# Fitting a nanobody to an acidic, helical site on a DjlA domain protein

A surface that mixes carboxylates with hydrophobic side chains poses a chemical problem: a binder must cover the nonpolar patches while giving partners to the polar groups it strips of water. Our target, the co-chaperone DjlA N-terminal domain-containing protein from Maribacter, presents such a surface, and our binder is a 114-residue nanobody.

Target sequence: MNFEISEKLAIVKVIDALIHADGIVHNGEIHAFGKLMKILDFDANFLIQARFLETEQSISMVRNFSQEKKDMLENLMAEMAKADGFVHQKEIDMMENVLSAIKLQMHSSV

Starting nanobody: QVQLVESGGGLVQAEGSLRLSCLVSGDPFSSSLTGWYRQAPGKQREFVARINSIRIVRYADSVRGRFTISKDNSKKTLYLQMGSLQPEDTAVYYCRLLHRRSYWGQGTQVTVSS

In silico complex, binder last:
């Protein structure tokens, strides 16, 4: 399953906004964001474009993803949390908050 | 190519226990979202449990407290420990691995008799 370009932009915007929600950005999160961009096949032009998106519209698009796309997003965020080679409880807590904030389904019929 | 092989199903009496295993060949097991689904006759396949690459687990409400999902990255094996089994748990259980796309096993039958 591949994401469309507009979907990739929305994902990046949502994750960036949620990472910055408490006003503190850690070096591990910066490195994780770089890995996310590589996994999504994202270059600097797409990052510039994501900055012009509205956060609320990006959240709405992500919430409307199919369950398979939401599952792929969960896996990408798990990879992002591992980006410093080490998973802390803080990163687990942050990922759970991110998943809750975008209302990913925790169970479903497929 | 990724292949998933389930094992450990069978016939068990109510209140019994089973442990399902899913052996994954190919990569990338440790970086994938993995889980279990089940399908009873005449019903749609339903979510049972999943574990992501940082070991965050989720369960369907119907199995919470009775089932435990786990994985062993070195053996590339996903497990489902099923306890307090009831006849309603009777289904074909499928292993799923998600990495760029979904891969499914062929399923293992679990039958719980009263």

All structures and binding outcomes here are computed, so however reasonable they look, none is a measurement. Numbering runs sequentially along each chain, without an antibody scheme. Target residues are labelled as such, and all others belong to the binder.

At the start, the CDR1 loop hydrogen-bonds through its backbone to target N75. CDR2 reaches from target D71 and E74 to a hydrophobic patch around target M95, while CDR3 lies along target E68, D71 and M72.

## The helix around target N75

Trial 1 makes S53→I + R55→G + L98→V + S102→T. With these in place, the binder is predicted to underperform the starting design. Originally, S53 and S102 hydrogen-bond to target E79 and E68 respectively, and L98 rests on target D71 and M72. The variant cannot be placed reliably, so the cause stays unclear.

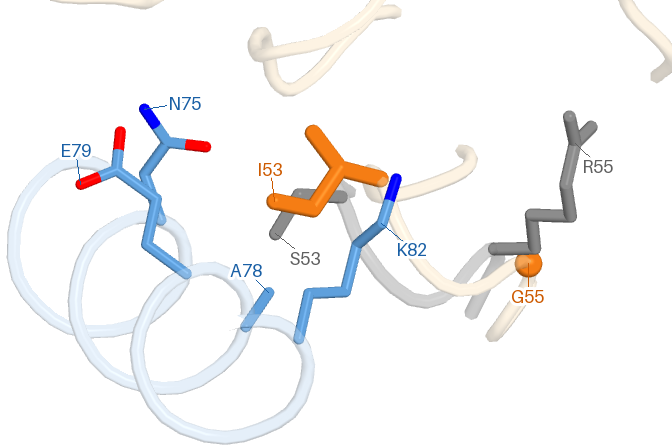
S53→I and R55→G near target N75, A78, E79 and K82, with old side chains gray, new ones orange and target residues blue. These views use one predicted model apiece and draw its polar contacts as dashes; only those that persist from model to model count as bonds in the text.

Trial 2 makes S32→I + L33→I + R96→Y + S102→L. Against the starting design, it ranks far lower for predicted binding. Tyrosine cannot reproduce the R96 salt bridge to target D71, and branching at position 33 may disturb the backbone hydrogen bond to target N75. Without a dependable structure, both explanations are guesses.

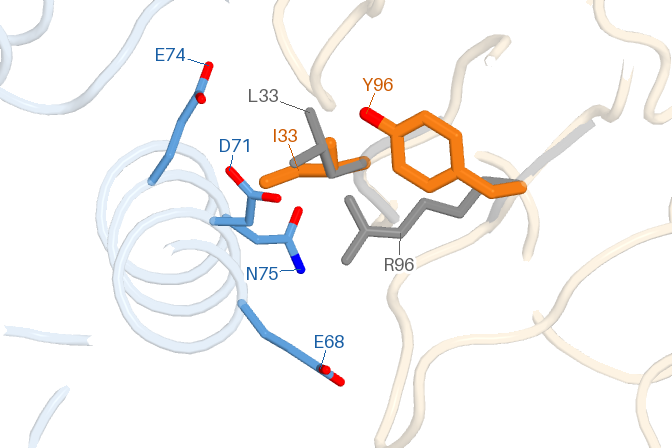
L33→I and R96→Y, overlaid on the earlier pose, beside target E68, D71, E74 and N75.

## CDR2 and CDR3 on either side of the helix

In trial 3, R58→Y produces a predicted gain in binding over the starting design. Arginine leans on target M106, whereas tyrosine also meets target E74 and H107, although I56 loses contact with target M95. The flat ring probably covers this target loop better than a flexible, charged chain. We carry Y58 forward.

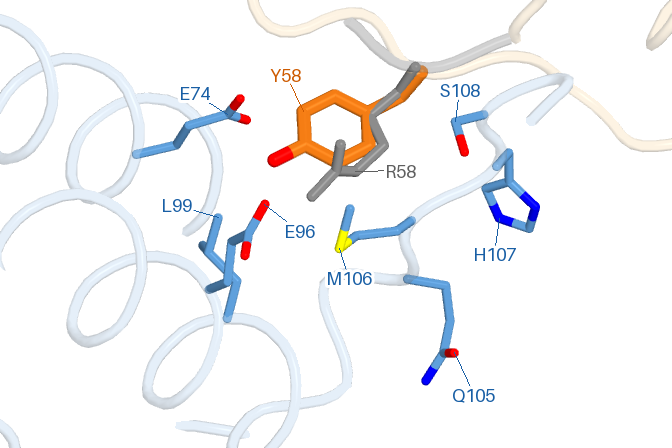
R58→Y among target residues including E74, L99, M106 and H107.

In trial 4, S32→G + I54→L + R101→E + S102→I is expected to improve binding. L54 keeps the contacts of isoleucine with target A78, K82, V87 and M95. I102 settles against target E68 and M72, where serine by now only grazes the glutamate. H99 gains a hydrogen bond to target E79, while S31 and S53 lose theirs. Added nonpolar contact at position 102 may help, but no substitution is isolated. All four join the best design so far.

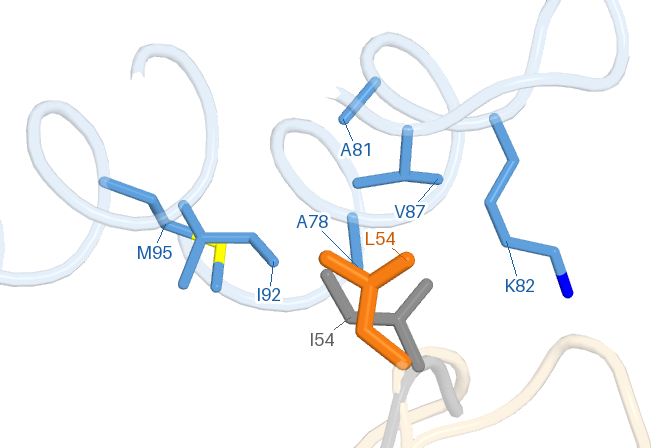
I54→L beside target A78, K82, V87 and M95.

If the binder undergoes G32→D + N52→Y + Y58→L + L98→V, as in trial 5, its complex is predicted to form much less readily. The set removes the ring at position 58 and the asparagine that hydrogen-bonds to target E74, and adds an acid near an acidic helix. Any of these could matter, but no trustworthy pose emerges.

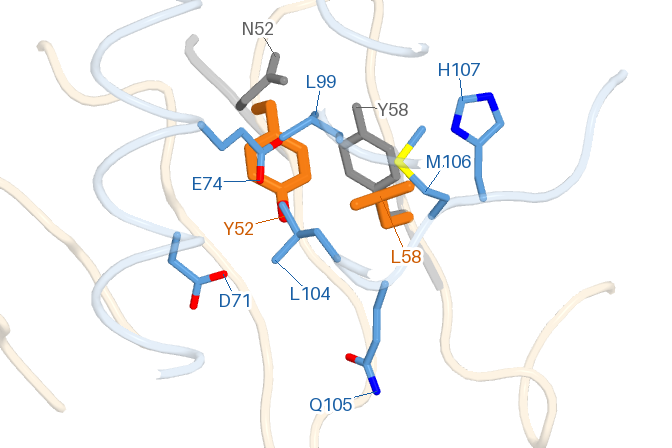
Y58→L and N52→Y, overlaid on the earlier pose, near target E74, L99, M106 and H107.

Trial 6 sets H99→F against the best design so far: weaker predicted binding. Histidine hydrogen-bonds to target E79, while phenylalanine merely brushes target N75 and E79, and I102 slips off target M72. A wholly nonpolar ring seems less suited to these polar neighbours.

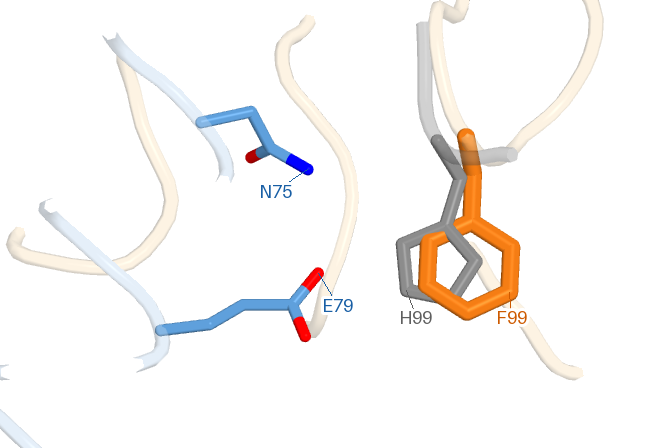
H99→F beside target N75 and E79.

With trial 7's R50→K + L98→N + H99→N in place, the modelled binder falls far short of the best design so far. R50 forms a salt bridge with target E74 and a hydrogen bond to the target Q105 backbone, a combination lysine may struggle to match. Asparagine also removes hydrophobic surface facing target M72. The variant's own contacts are uncertain.

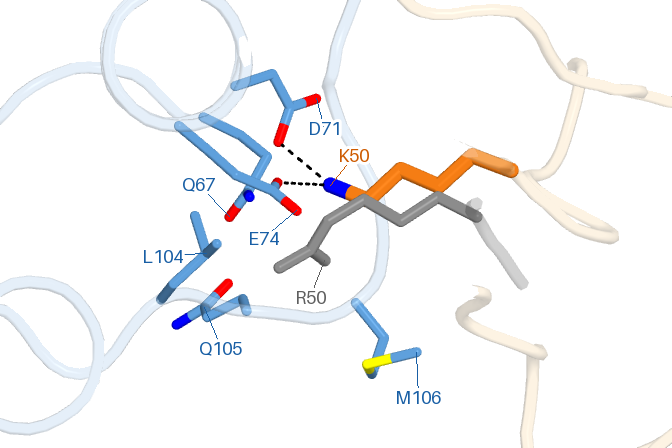
R50→K near target D71, E74, L104 and Q105.

Compared with the best design so far, trial 8's S53→G + L54→F + V57→I ranks far lower for computed binding. S53 and V57 make only glancing contacts, while L54 sits in the patch around target M95. Crowding by phenylalanine is a reasonable suspicion, though there is no reliable pose to show it.

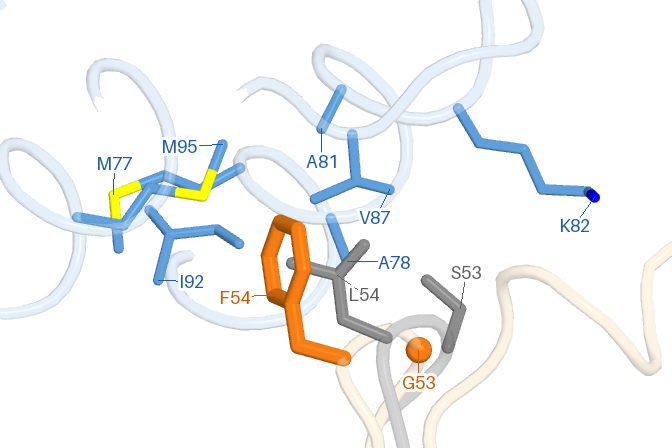
L54→F and S53→G near target A78, K82, V87 and M95.

In trial 9, P28→I + S53→I + L98→V produces a predicted gain in binding. I53 lies against target A78 and E79. V98 keeps leucine's contacts with target D71 and M72 and adds a backbone hydrogen bond to target N75, while position 28 has no lasting contact before or after. Elsewhere, S31 regains its hydrogen bond, F47 meets target M106 and Y58 meets target L99, though L54 leaves target K82 and H99 loses its bond to target E79.

All three substitutions are kept. S53→I and L98→V also appear in trial 1, so a losing combination does not condemn each of its members.

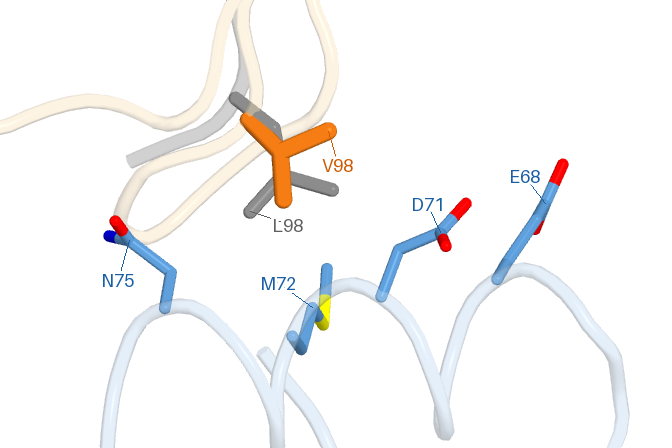
L98→V beside target E68, D71, M72 and N75.

## The patches around target M95 and M72

In trial 10, L54→F alone is expected to weaken binding greatly. The ring keeps leucine's partners and adds target A81 and K82, but F47 loses target M106, Y58 loses target L99, and E101 loses a hydrogen bond to the target M1 backbone. The extra bulk may shift the whole binder, which would also fit trial 8.

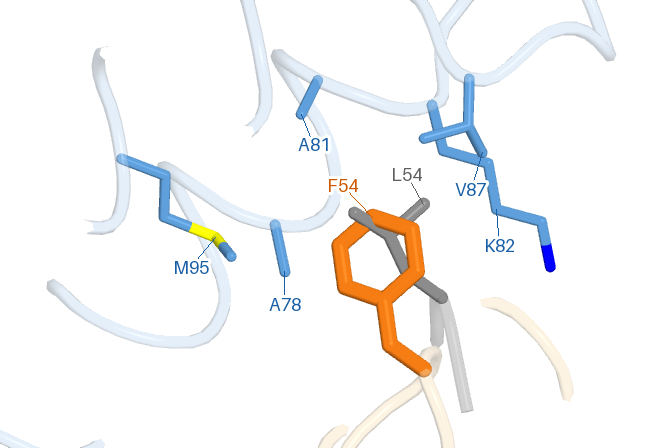
L54→F among target A78, A81, K82, V87 and M95.

If the binder takes I102→W, in trial 11, the modelled complex forms much less readily. Tryptophan contacts target E68 and M72 just as isoleucine does. Y58 loses target L99, but other contacts appear, including a hydrogen bond from Y37 to target D71. The contacts do not explain so large a loss.

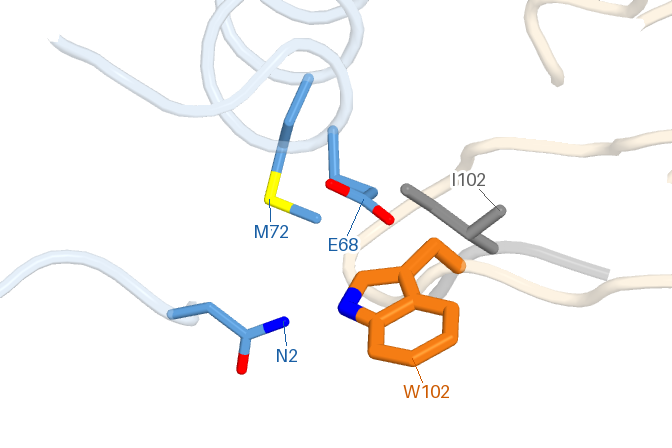
I102→W beside target N2, E68 and M72.

## The target M106 loop and the CDR3 flank

Trial 12 sets L33→I + I56→L + Y58→H + V98→I against the best design so far: much weaker predicted binding. Histidine gives up tyrosine's contacts with target L99 and M106. Positions 33 and 98 both lose their backbone hydrogen bonds to target N75, and R100 loses a salt bridge to target E79. Conservative-looking substitutions can together disturb much of an interface.

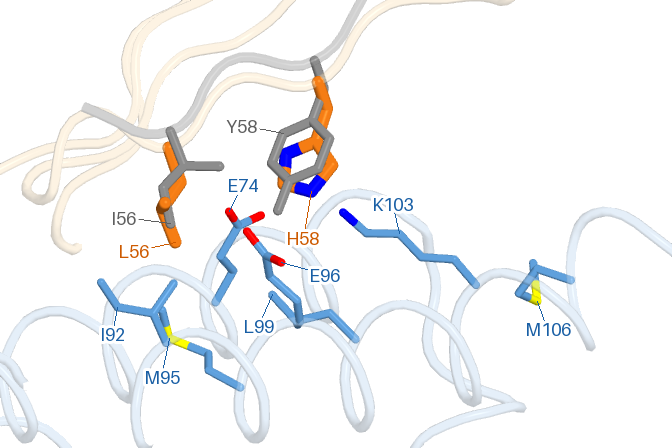
Y58→H and I56→L near target E74, I92, L99 and M106.

With trial 13's T34→L + Y58→R + H99→N + I102→T in place, the binder is predicted to trail the best design so far by a wide margin. R58 only skims target L99, and T102 trades packing against target E68 and M72 for a hydrogen bond to the glutamate. V98 also loses its bond to target N75. Reduced packing at both ends of the site is a plausible cause.

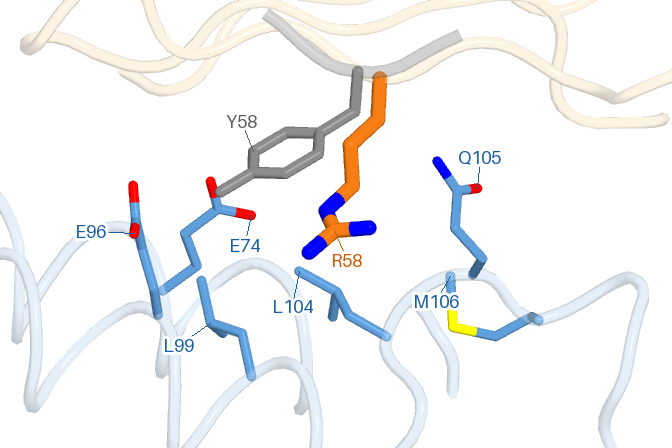
Y58→R near target E74, E96, L99 and M106.

Measured by predicted binding against the best design so far, trial 14's Y58→S + Y59→W + R100→N ranks far lower. Serine keeps target M106 but loses target L99. Asparagine forfeits arginine's salt bridge to target E79 and its contacts with target M1 and I39. New contacts, from W59 to target S109 and R50 to target D71, apparently cannot compensate.

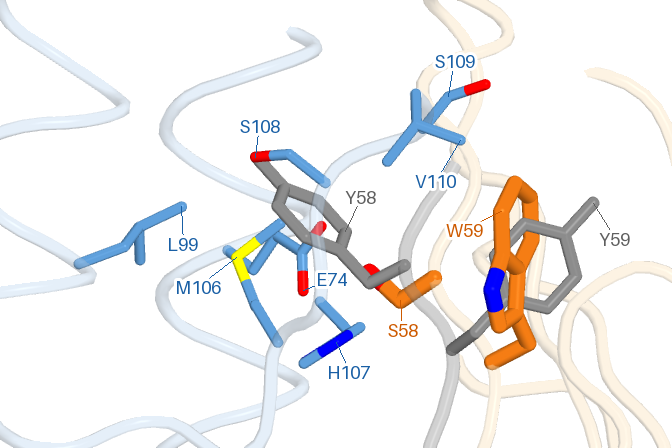
Y58→S and Y59→W near target L99, M106, H107 and S109.

In trial 15, I102→Y produces a predicted loss in binding. Tyrosine retains contact with target E68 and M72 and adds a hydrogen bond to the glutamate's backbone, yet F47 loses target M106 and Y58 loses target L99. Together with trial 11, this suggests that a large ring here unsettles distant contacts.

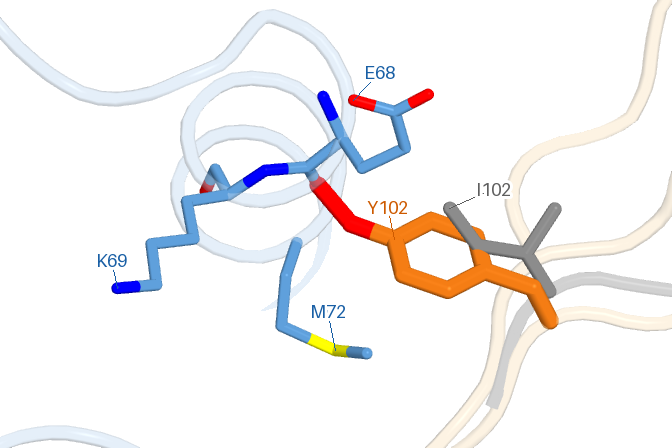
I102→Y beside target E68, K69 and M72.

## The helix face from target D71 to K82

In trial 16, L33→P is expected to weaken binding sharply. Leucine lies across target D71, E74 and N75, and its backbone hydrogen-bonds to the asparagine. Proline has no backbone NH and constrains the loop, so it could spoil both bond and packing, though its placement remains unresolved.

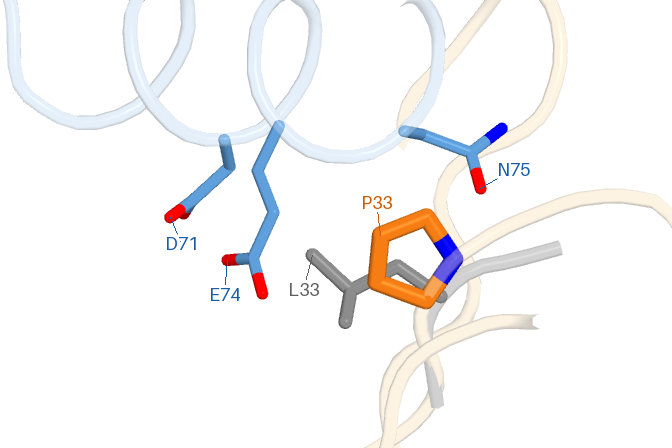
L33→P, overlaid on the earlier pose, beside target D71, E74 and N75.

If the binder undergoes G32→R + L33→Q + R50→L + R96→H, in trial 17, its complex is predicted to form far less readily. Besides replacing L33, the set removes the arginines that pair with target E74 and D71. Lost charge pairing is a likely contributor, but no convincing bound structure is available to check.

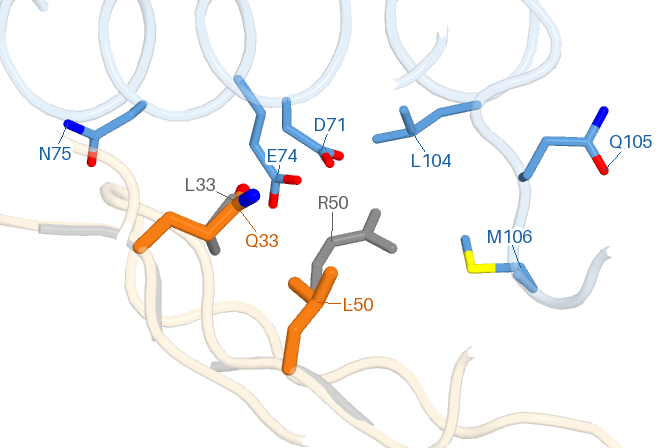
L33→Q and R50→L, overlaid on the earlier pose, near target D71, E74, N75 and L104.

Trial 18 sets I53→M against the best design so far: weaker computed binding. Methionine keeps target A78 and E79 and reaches target K82, but F47 loses target M106 and E101 loses its bond to target M1. As in trial 10, a local gain seems to carry a cost elsewhere.

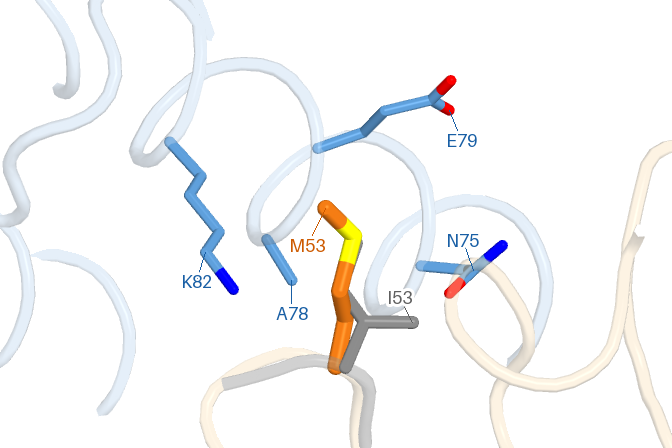
I53→M beside target N75, A78, E79 and K82.

## The whole interface

The best design overall comes from trial 9 and is predicted to bind far better than the start, with a confidently modelled interface. It carries P28→I + S32→G + S53→I + I54→L + R58→Y + L98→V + R101→E + S102→I.

Final nanobody: QVQLVESGGGLVQAEGSLRLSCLVSGDIFSSGLTGWYRQAPGKQREFVARINILRIVYYADSVRGRFTISKDNSKKTLYLQMGSLQPEDTAVYYCRLVHREIYWGQGTQVTVSS

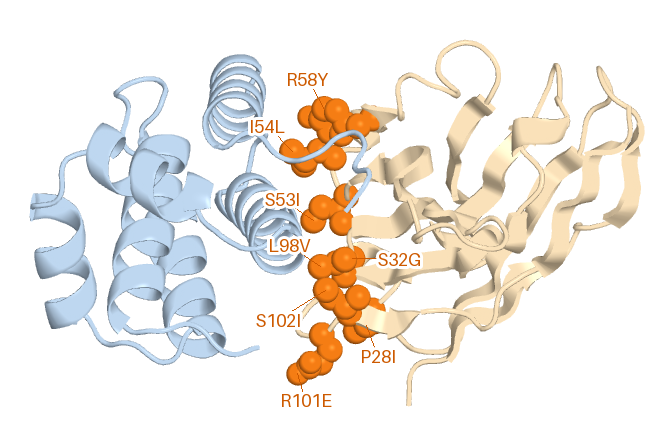
The final complex, with the target pale blue, the binder pale orange and side chains that differ from the start as orange spheres.

The predictions favor a binder that satisfies the helix's polar groups. Arginines at positions 50, 96 and 100 pair with target E74, D71 and E79 respectively, and N52 hydrogen-bonds to target E74, although none of these is tested alone. The backbones of S31, L33 and V98 engage target N75.

Around this centre, they favor modest aliphatic side chains: I53 on target A78, L54 on target V87 and M95, and V98 and I102 on target M72. Tyrosine at position 58, against target L99 and M106, is the only gain traced to a single substitution.

They disfavor proline at 33, methionine at 53, phenylalanine at 54 or 99, and large rings at 102. On this target, a bigger side chain that adds contacts nearby often comes with lost contacts elsewhere and weaker predicted binding.